The target is the ERV/ALR sulfhydryl oxidase domain of the putative FAD-linked sulfhydryl oxidase 088R from Frog virus 3.

Target sequence: GPFGPSGFGPSMWFTMHSGAAERAIRGGYLTENEKAAWESWLRNLWVCIPCESCRRHYMGIVNAVDFGSVNTGDKVFRLTVDIHNMVNARLNKPHVTLQKAICIY

Starting minibinder sequence: NGLSPKDQEQIEISYLQFMKRTKGFYRYFKKKGDKDKEKMIKKPIEDSKIIFDPLLEKVIAAK

Structure prediction before any mutation:
């Protein structure tokens, strides 16, 4: 799937997007603890990806991210969508748009 | 809160499946003796709590 060679299932993507959307709804700036946790979580998810070429691709994506600028929930949510779309592009899968609602907001 | 009962259920199921899978990787690396990956997978488990507990609290409160 998401599903296959990426090692990420739909539950991982849905959890990621739902958590980011919830933080976006709360508004304001991320605390330093929140910023560190999101960066660390996204950077270390590769350990859960069984396909090695998929791991390398994912790591390339997150290594290019400017995490210092990701200081609001809206930016975190947009980042999670961007990462998802870059993973899907490698797998020749349809893009997830910002208009696809995560129903929590 | 604005969460429907169906959305609440899907959030809970998805998070539990994600955490179950992640803890499964931890147990696998521990059995294989892969100390590096065993240590690395602990961090996402800990970070998940910081990131997602507020979402889960909203889901539980909406019941």
């Amino acid at each position: 799937g998401p599903f296959g060679p990426s090692g990420f299932g739909p539950s991982m993507w849905f959890t990621m997007h739902s958590g980011a959307a919830e933080r976006a709804i709360r508004g304001g700036y991320l605390t330093e603890n929140e910023k560190a946790a999101w960066e660390s979580w996204l950077r270390n998810l590769w350990v859960c990806i069984p396909c090695e070429s998929c791991r390398r691709h994912y790591m390339g994506i997150v290594n290019a991210v400017d995490f210092g600028s990701v200081n609001t929930g809206d930016k975190v949510f947009r980042l999670t969508v961007d990462i998802h779309n870059m993973v899907n592009a490698r797998l020749n899968k349809p893009h997830v748009t910002l208009q696809k609602a995560i129903c929590i907001y | 809160n604005g969460l429907s009962p169906k959305d609440q259920e899907q959030i809970e199921i998805s998070y539990l499946q994600f955490m179950k899978r992640t803890k499964g990787f931890y147990r696998y690396f521990k059995k294989k003796g892969d100390k590096d990956k065993e240590k690395m997978i602990k961090k996402p488990i800990e970070d998940s709590k910081i990131i997602f507990d507020p979402l889960l609290e909203k889901v539980i409160a909406a019941k």

Every structure and every effect on binding described here is a computed prediction, not a measurement.

The first step, K58A, seems neutral for predicted binding, so the starting sequence remains the working design. Binder Lys58, on the second helix, forms a salt bridge with target Glu22 but also lies near the positive charge of target Arg26. Alanine gives up both the attraction and the repulsion, which may roughly cancel.

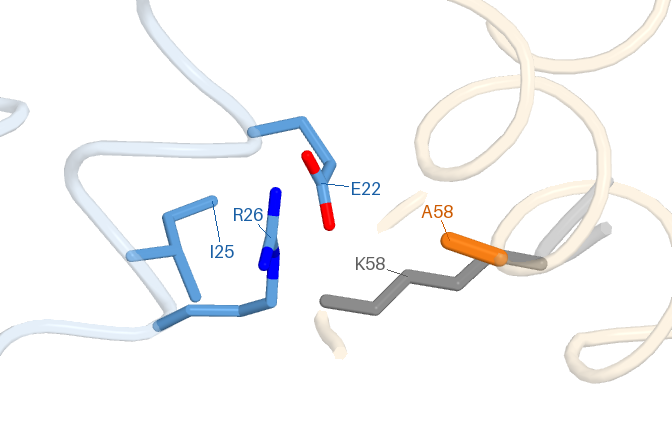
K58A is shown with the old side chain in gray, the new one in orange, and target Glu22, Ile25 and Arg26 in blue. In every panel, a dashed line is a polar contact in that particular model; some don't hold up in repeat predictions, and the text doesn't count them.

The R21T variant is expected to bind less avidly than the working design and is set aside. Arg21, on the binder's first helix, hydrogen-bonds to the backbone of Gly7 in a target loop. Threonine is probably too short to do the same, but the variant cannot be placed reliably on the target, so the cause remains uncertain.

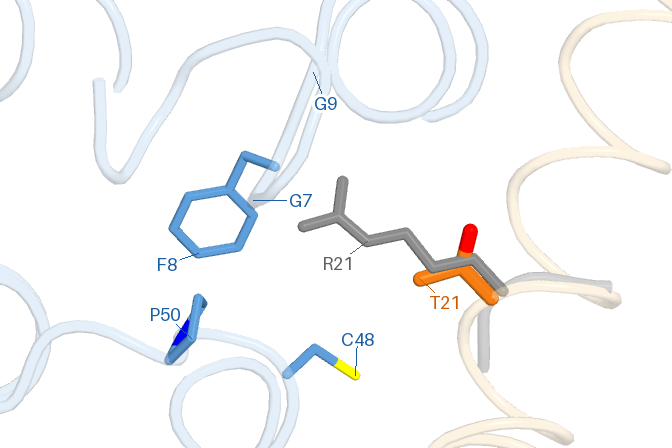
R21T is shown with target Gly7, Phe8, Gly9, Cys48 and Pro50.

For Q17K/F25L, the computed call on binding is neutral, and the pair is not kept. Binder Gln17 rests against target Ser11, which lysine only grazes. Leucine preserves the contact of binder Phe25 with target Cys48 and adds target Phe8, suggesting that an aliphatic group can stand in for the ring here.

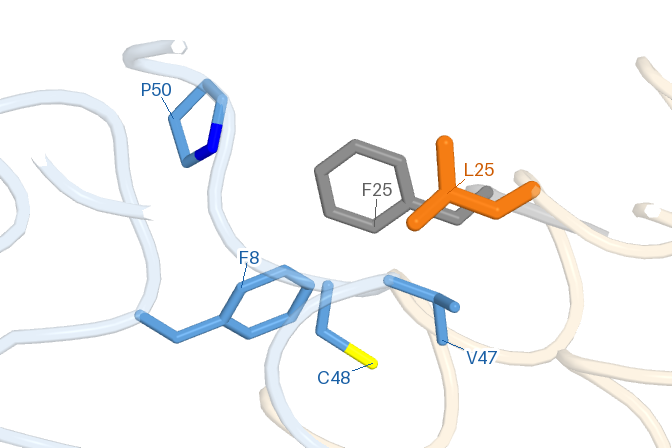
F25L is shown with target Phe8, Val47, Cys48 and Pro50.

With K43N/K58Y, predicted affinity falls sharply, and the working design stands. Binder Lys43 only skims target Ser40 and Asn44, while binder Lys58 pairs with target Glu22. Since alanine is tolerated at 58, the lost salt bridge alone is an unlikely explanation. Tyrosine's bulk or asparagine's low helix propensity could matter, but there is no dependable structure to decide between them.

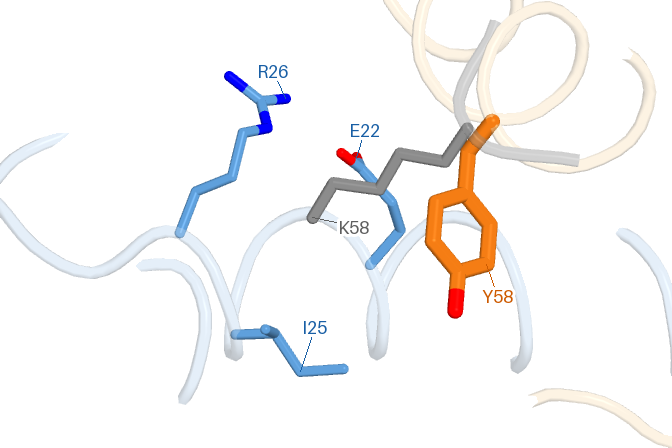
K58Y is shown with target Glu22, Ile25 and Arg26.

The L3R/Y15N change is predicted to hurt binding and is dropped. Leu3, in a binder loop, has no consistent partner in the working design, and binder Tyr15 hydrogen-bonds through its backbone to target Thr15. Both edits trade largely hydrophobic side chains for polar ones, but the variant's placement is uncertain and the contacts do not explain the loss.

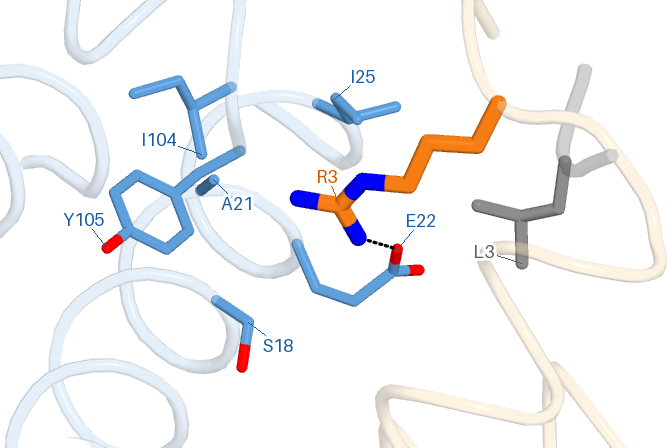
L3R is shown with target Ser18, Ala21, Glu22, Ile25, Ile104 and Tyr105.

It would seem that Q10E/I51L leaves modelled affinity where it was, so the working design is unchanged. Glutamate at binder position 10 lies against target Phe14 as glutamine does. Leucine at 51 meets the same target residues as isoleucine: Ala37, Trp38 and Trp41. Each edit conserves size and partners, which fits the level result.

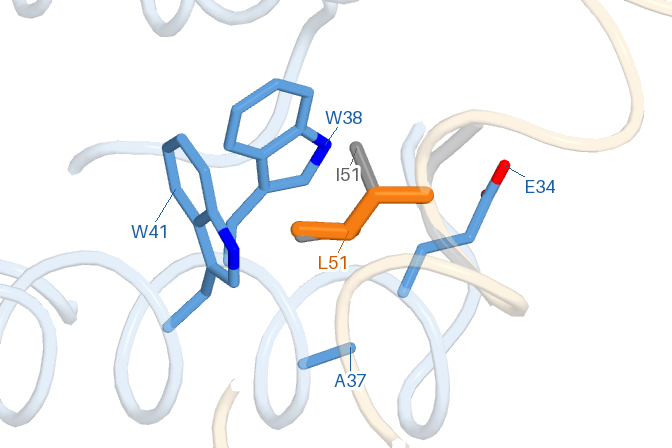
I51L is shown with target Glu34, Ala37, Trp38 and Trp41.

F29K/L55Y seems to hurt predicted binding severely and is discarded. Binder Phe29 makes only glancing contact with target Val47, while binder Leu55 sits against target Ser18 and Glu22. Tyrosine might crowd that target helix, or lysine might disturb the binder's own packing. The resulting model is too uncertain to assign the loss to either edit.

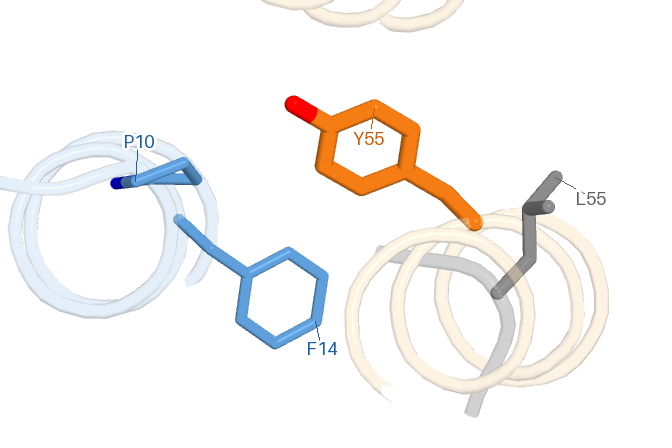
L55Y is shown with target Pro10 and Phe14, with the old binder laid onto the new pose.

The P44E/I50S variant is expected to bind about as well as the working design and is not adopted. Binder Pro44 contacts target Asn44; glutamate also reaches target Trp41 and Leu45, hydrogen-bonding to the latter's backbone. Serine, meanwhile, gives up most of the contact between binder Ile50 and target Ala37. A gain may offset a loss, or both may be small.

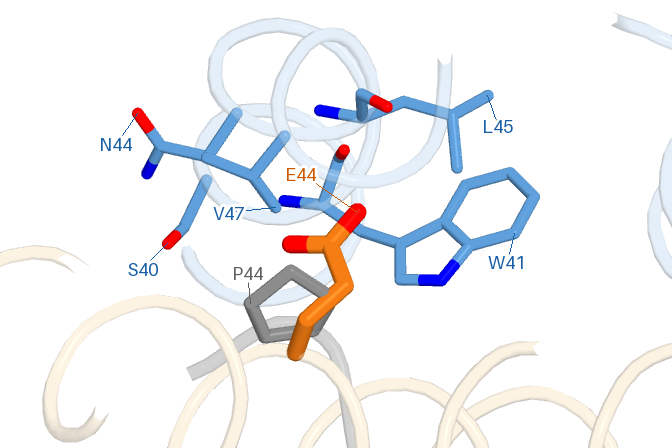
P44E is shown with target Ser40, Trp41, Asn44, Leu45 and Val47.

For I11Y/F52Y, the computed call is strongly unfavorable, and neither edit is kept. Binder Ile11 leans on target Phe14, while binder Phe52 nestles among target Thr15, Met16, Gly19, Trp38 and Trp41. An added hydroxyl could be costly in such an enclosed, largely nonpolar site. That remains an inference, since position 11 grows at the same time and no trustworthy complex emerges.

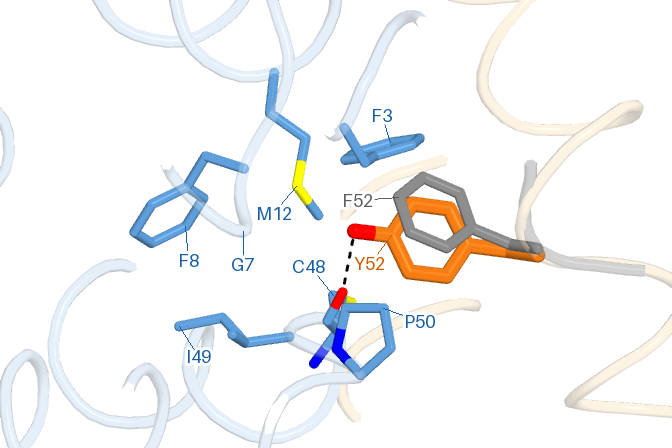
F52Y is shown with target Phe3, Phe8, Met12, Cys48 and Ile49, with the old binder laid onto the new pose.

With R21V, predicted affinity stays level, and the working design keeps its arginine. The hydrogen bond to target Gly7 disappears, but binder Val21 and Phe25 both meet target Phe3. That bond therefore looks dispensable. Valine resembles threonine in shape, so its better showing may come from a fully nonpolar side chain finding a substitute contact.

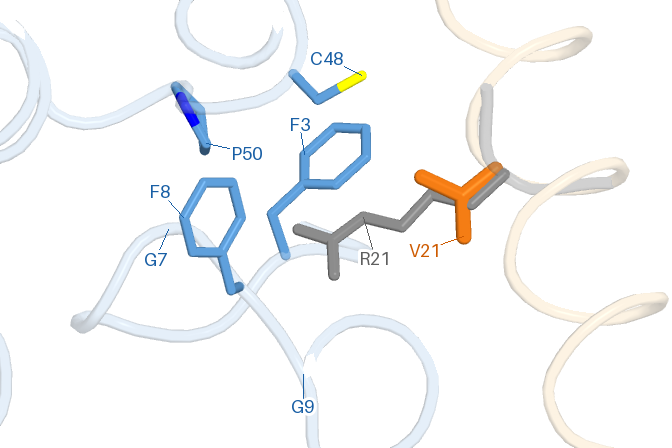
R21V is shown with target Phe3, Gly7, Phe8, Gly9, Cys48 and Pro50.

The T22S/K58H change hurts modelled binding and is left behind. Serine loosens the contact that binder Thr22 makes with target Cys48, and histidine lies against target Arg26 instead of pairing with target Glu22. Farther away, binder Gln10 and Ile11 lose target Phe14. The binder appears to shift, though neither edit can be singled out as the cause.

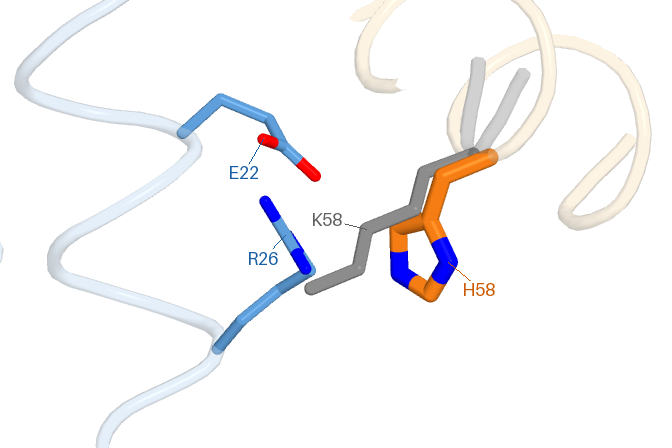
K58H is shown with target Glu22 and Arg26, with the old binder laid onto the new pose.

It would seem that Q17K/P44V leaves predicted affinity much higher, and this variant becomes the working design. Binder Val44 keeps proline's contact with target Asn44 and adds target Leu45. Nearby, binder Lys37 gains target Trp46 and binder Met40 gains target Asn44, whereas binder Lys17 touches target Ser11 more lightly than glutamine does.

Valine restores a backbone NH to the helix and offers a compact nonpolar surface, which may seat this stretch better. The earlier glutamate variant also removes proline without a net gain, so the choice of replacement may matter. The neutral Q17K/F25L step hints that position 44 contributes more than 17, but no variant isolates it.

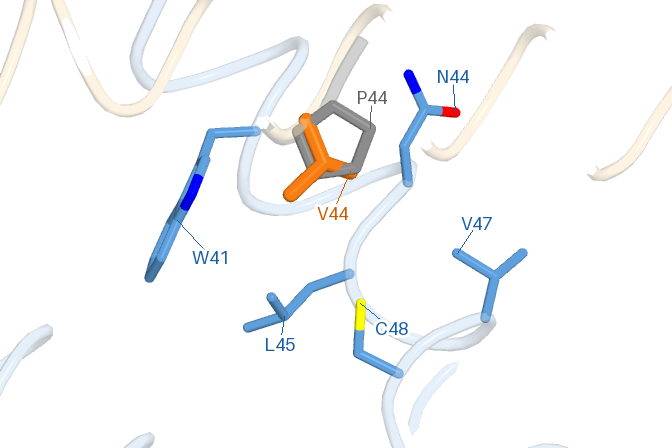
P44V is shown with target Trp41, Asn44, Leu45, Val47 and Cys48.

D7V/I51L seems to help predicted binding, and both edits are carried forward. Binder Asp7 only brushes target Ile104, whereas valine settles against target Phe14, and binder Leu3 gains target Ala21, Glu22 and Ile25. Binder Leu51 retains isoleucine's partners, although binder Phe52 loses target Met16. Replacing a charge beside an aromatic ring plausibly extends the hydrophobic interface, but a contribution from I51L cannot be excluded.

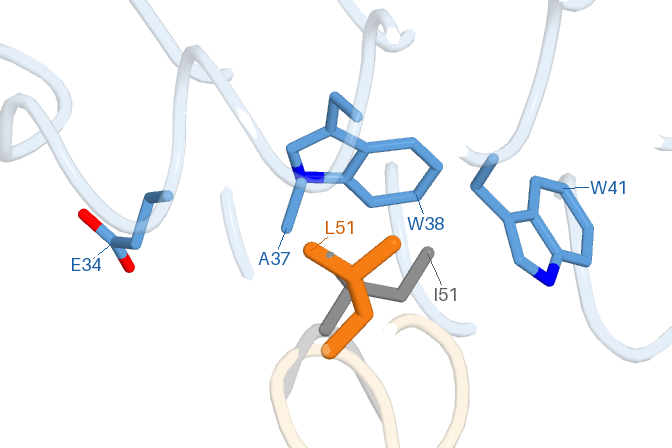
I51L is shown with target Glu34, Ala37, Trp38 and Trp41.

The I11F variant is expected to bind slightly more avidly and becomes the working design. Binder Ile11 by now rests on target Ser18, and the larger phenylalanine spans both Ser18 and Thr15 of the target. Binder Tyr15 regains its backbone hydrogen bond to target Thr15, while binder Leu3 loses target Ile25. Broader coverage by the ring may account for the small gain.

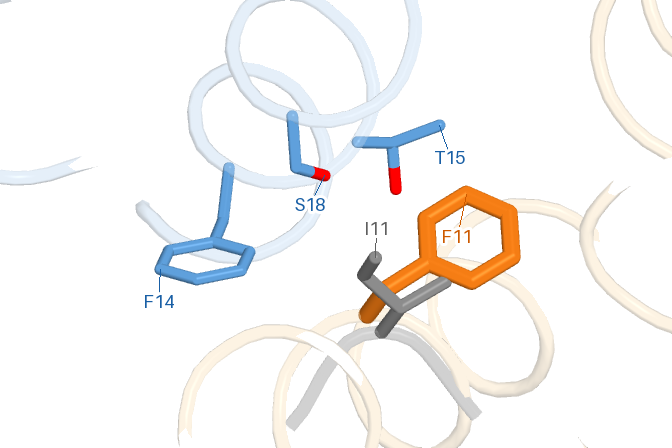
I11F is shown with target Phe14, Thr15 and Ser18.

For K17E/K43Q, the computed call is neutral, and both lysines stay. Binder position 17 lies against target Ser11 with either charge, and position 43 remains at the fringe of target Ser40 and Asn44. These partners are all uncharged, which may explain why reversing one charge and removing another matters so little.

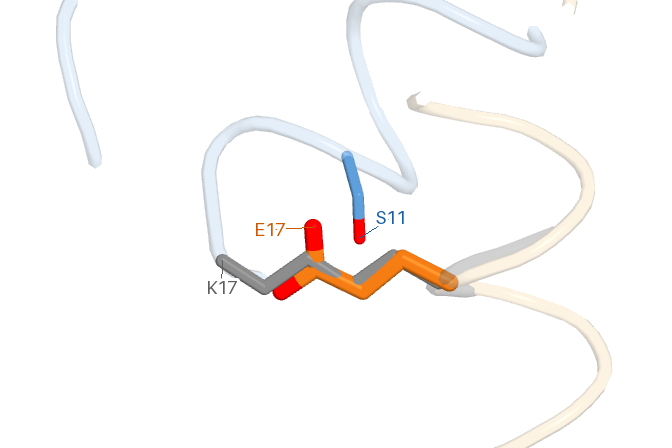
K17E is shown with target Ser11.

With F11L/I41V, predicted affinity stays about level, so the working design is retained. Leucine has only light contact with target Thr15 and Ser18, which binder Phe11 covers, while valine preserves the contact of binder Ile41 with target Val47. Binder Phe29 also gains target Val47. The result fits a modest role for the ring at position 11.

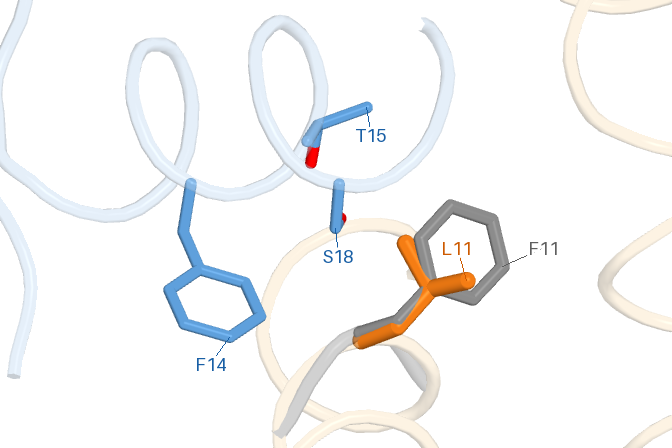
F11L is shown with target Phe14, Thr15 and Ser18.

The K17E/F25L change is neutral for modelled binding and is not taken up. Binder Glu17 still meets target Ser11, and binder Leu25 still meets target Cys48. As in the preceding step, the salt bridge from binder Lys58 to target Glu22 lapses without evident cost, again suggesting that it contributes little.

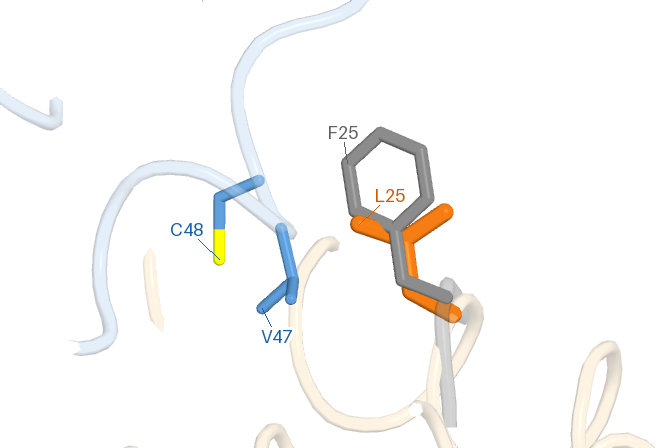
F25L is shown with target Val47 and Cys48.

The best design of the series carries D7V/I11F/Q17K/P44V/I51L. It is predicted to bind far better than the starting sequence, and its interface is modelled with confidence.

Final sequence: NGLSPKVQEQFEISYLKFMKRTKGFYRYFKKKGDKDKEKMIKKVIEDSKILFDPLLEKVIAAK

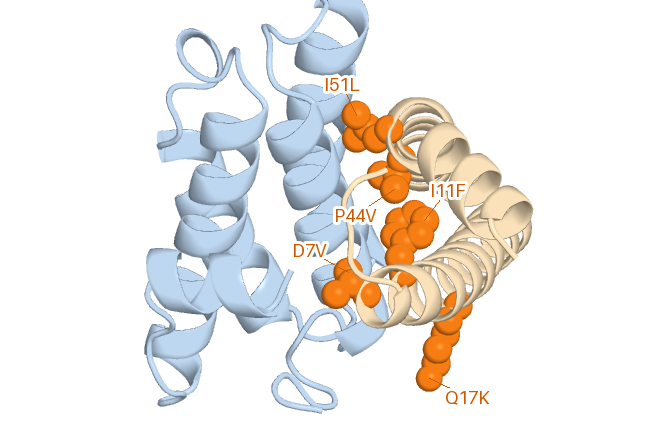
The final complex is shown with the target in pale blue, the binder in pale orange, and the side chains that differ from the start as orange spheres.

Against this target, the predictions favor a broad hydrophobic face spread over both binder helices. At its center, binder Phe18, Leu51 and Phe52 gather around target Trp41, with hydrogen bonds from binder Asp47 and Ser48 alongside. Positions 18, 47 and 48 are never varied, so their importance is inferred from contacts alone. On one flank, the favored designs place valine at binder position 44 against target Asn44 and Leu45. On the other, they place valine at 7 against target Phe14 and, for a slight further gain, phenylalanine at 11 over target Thr15 and Ser18.

The predictions allow either charge at binder position 17, phenylalanine or leucine at 25, isoleucine or leucine at 51, and lysine or alanine at 58. Position 21 accepts arginine or valine but fares worse with threonine. The pairs L3R/Y15N and T22S/K58H are also disfavored. The largest predicted losses all come from pairs that put tyrosine at binder position 52, 55 or 58, so although those edits are never tested alone, the cautious choice is to keep Phe52 and Leu55 and avoid added bulk along that face of the second helix.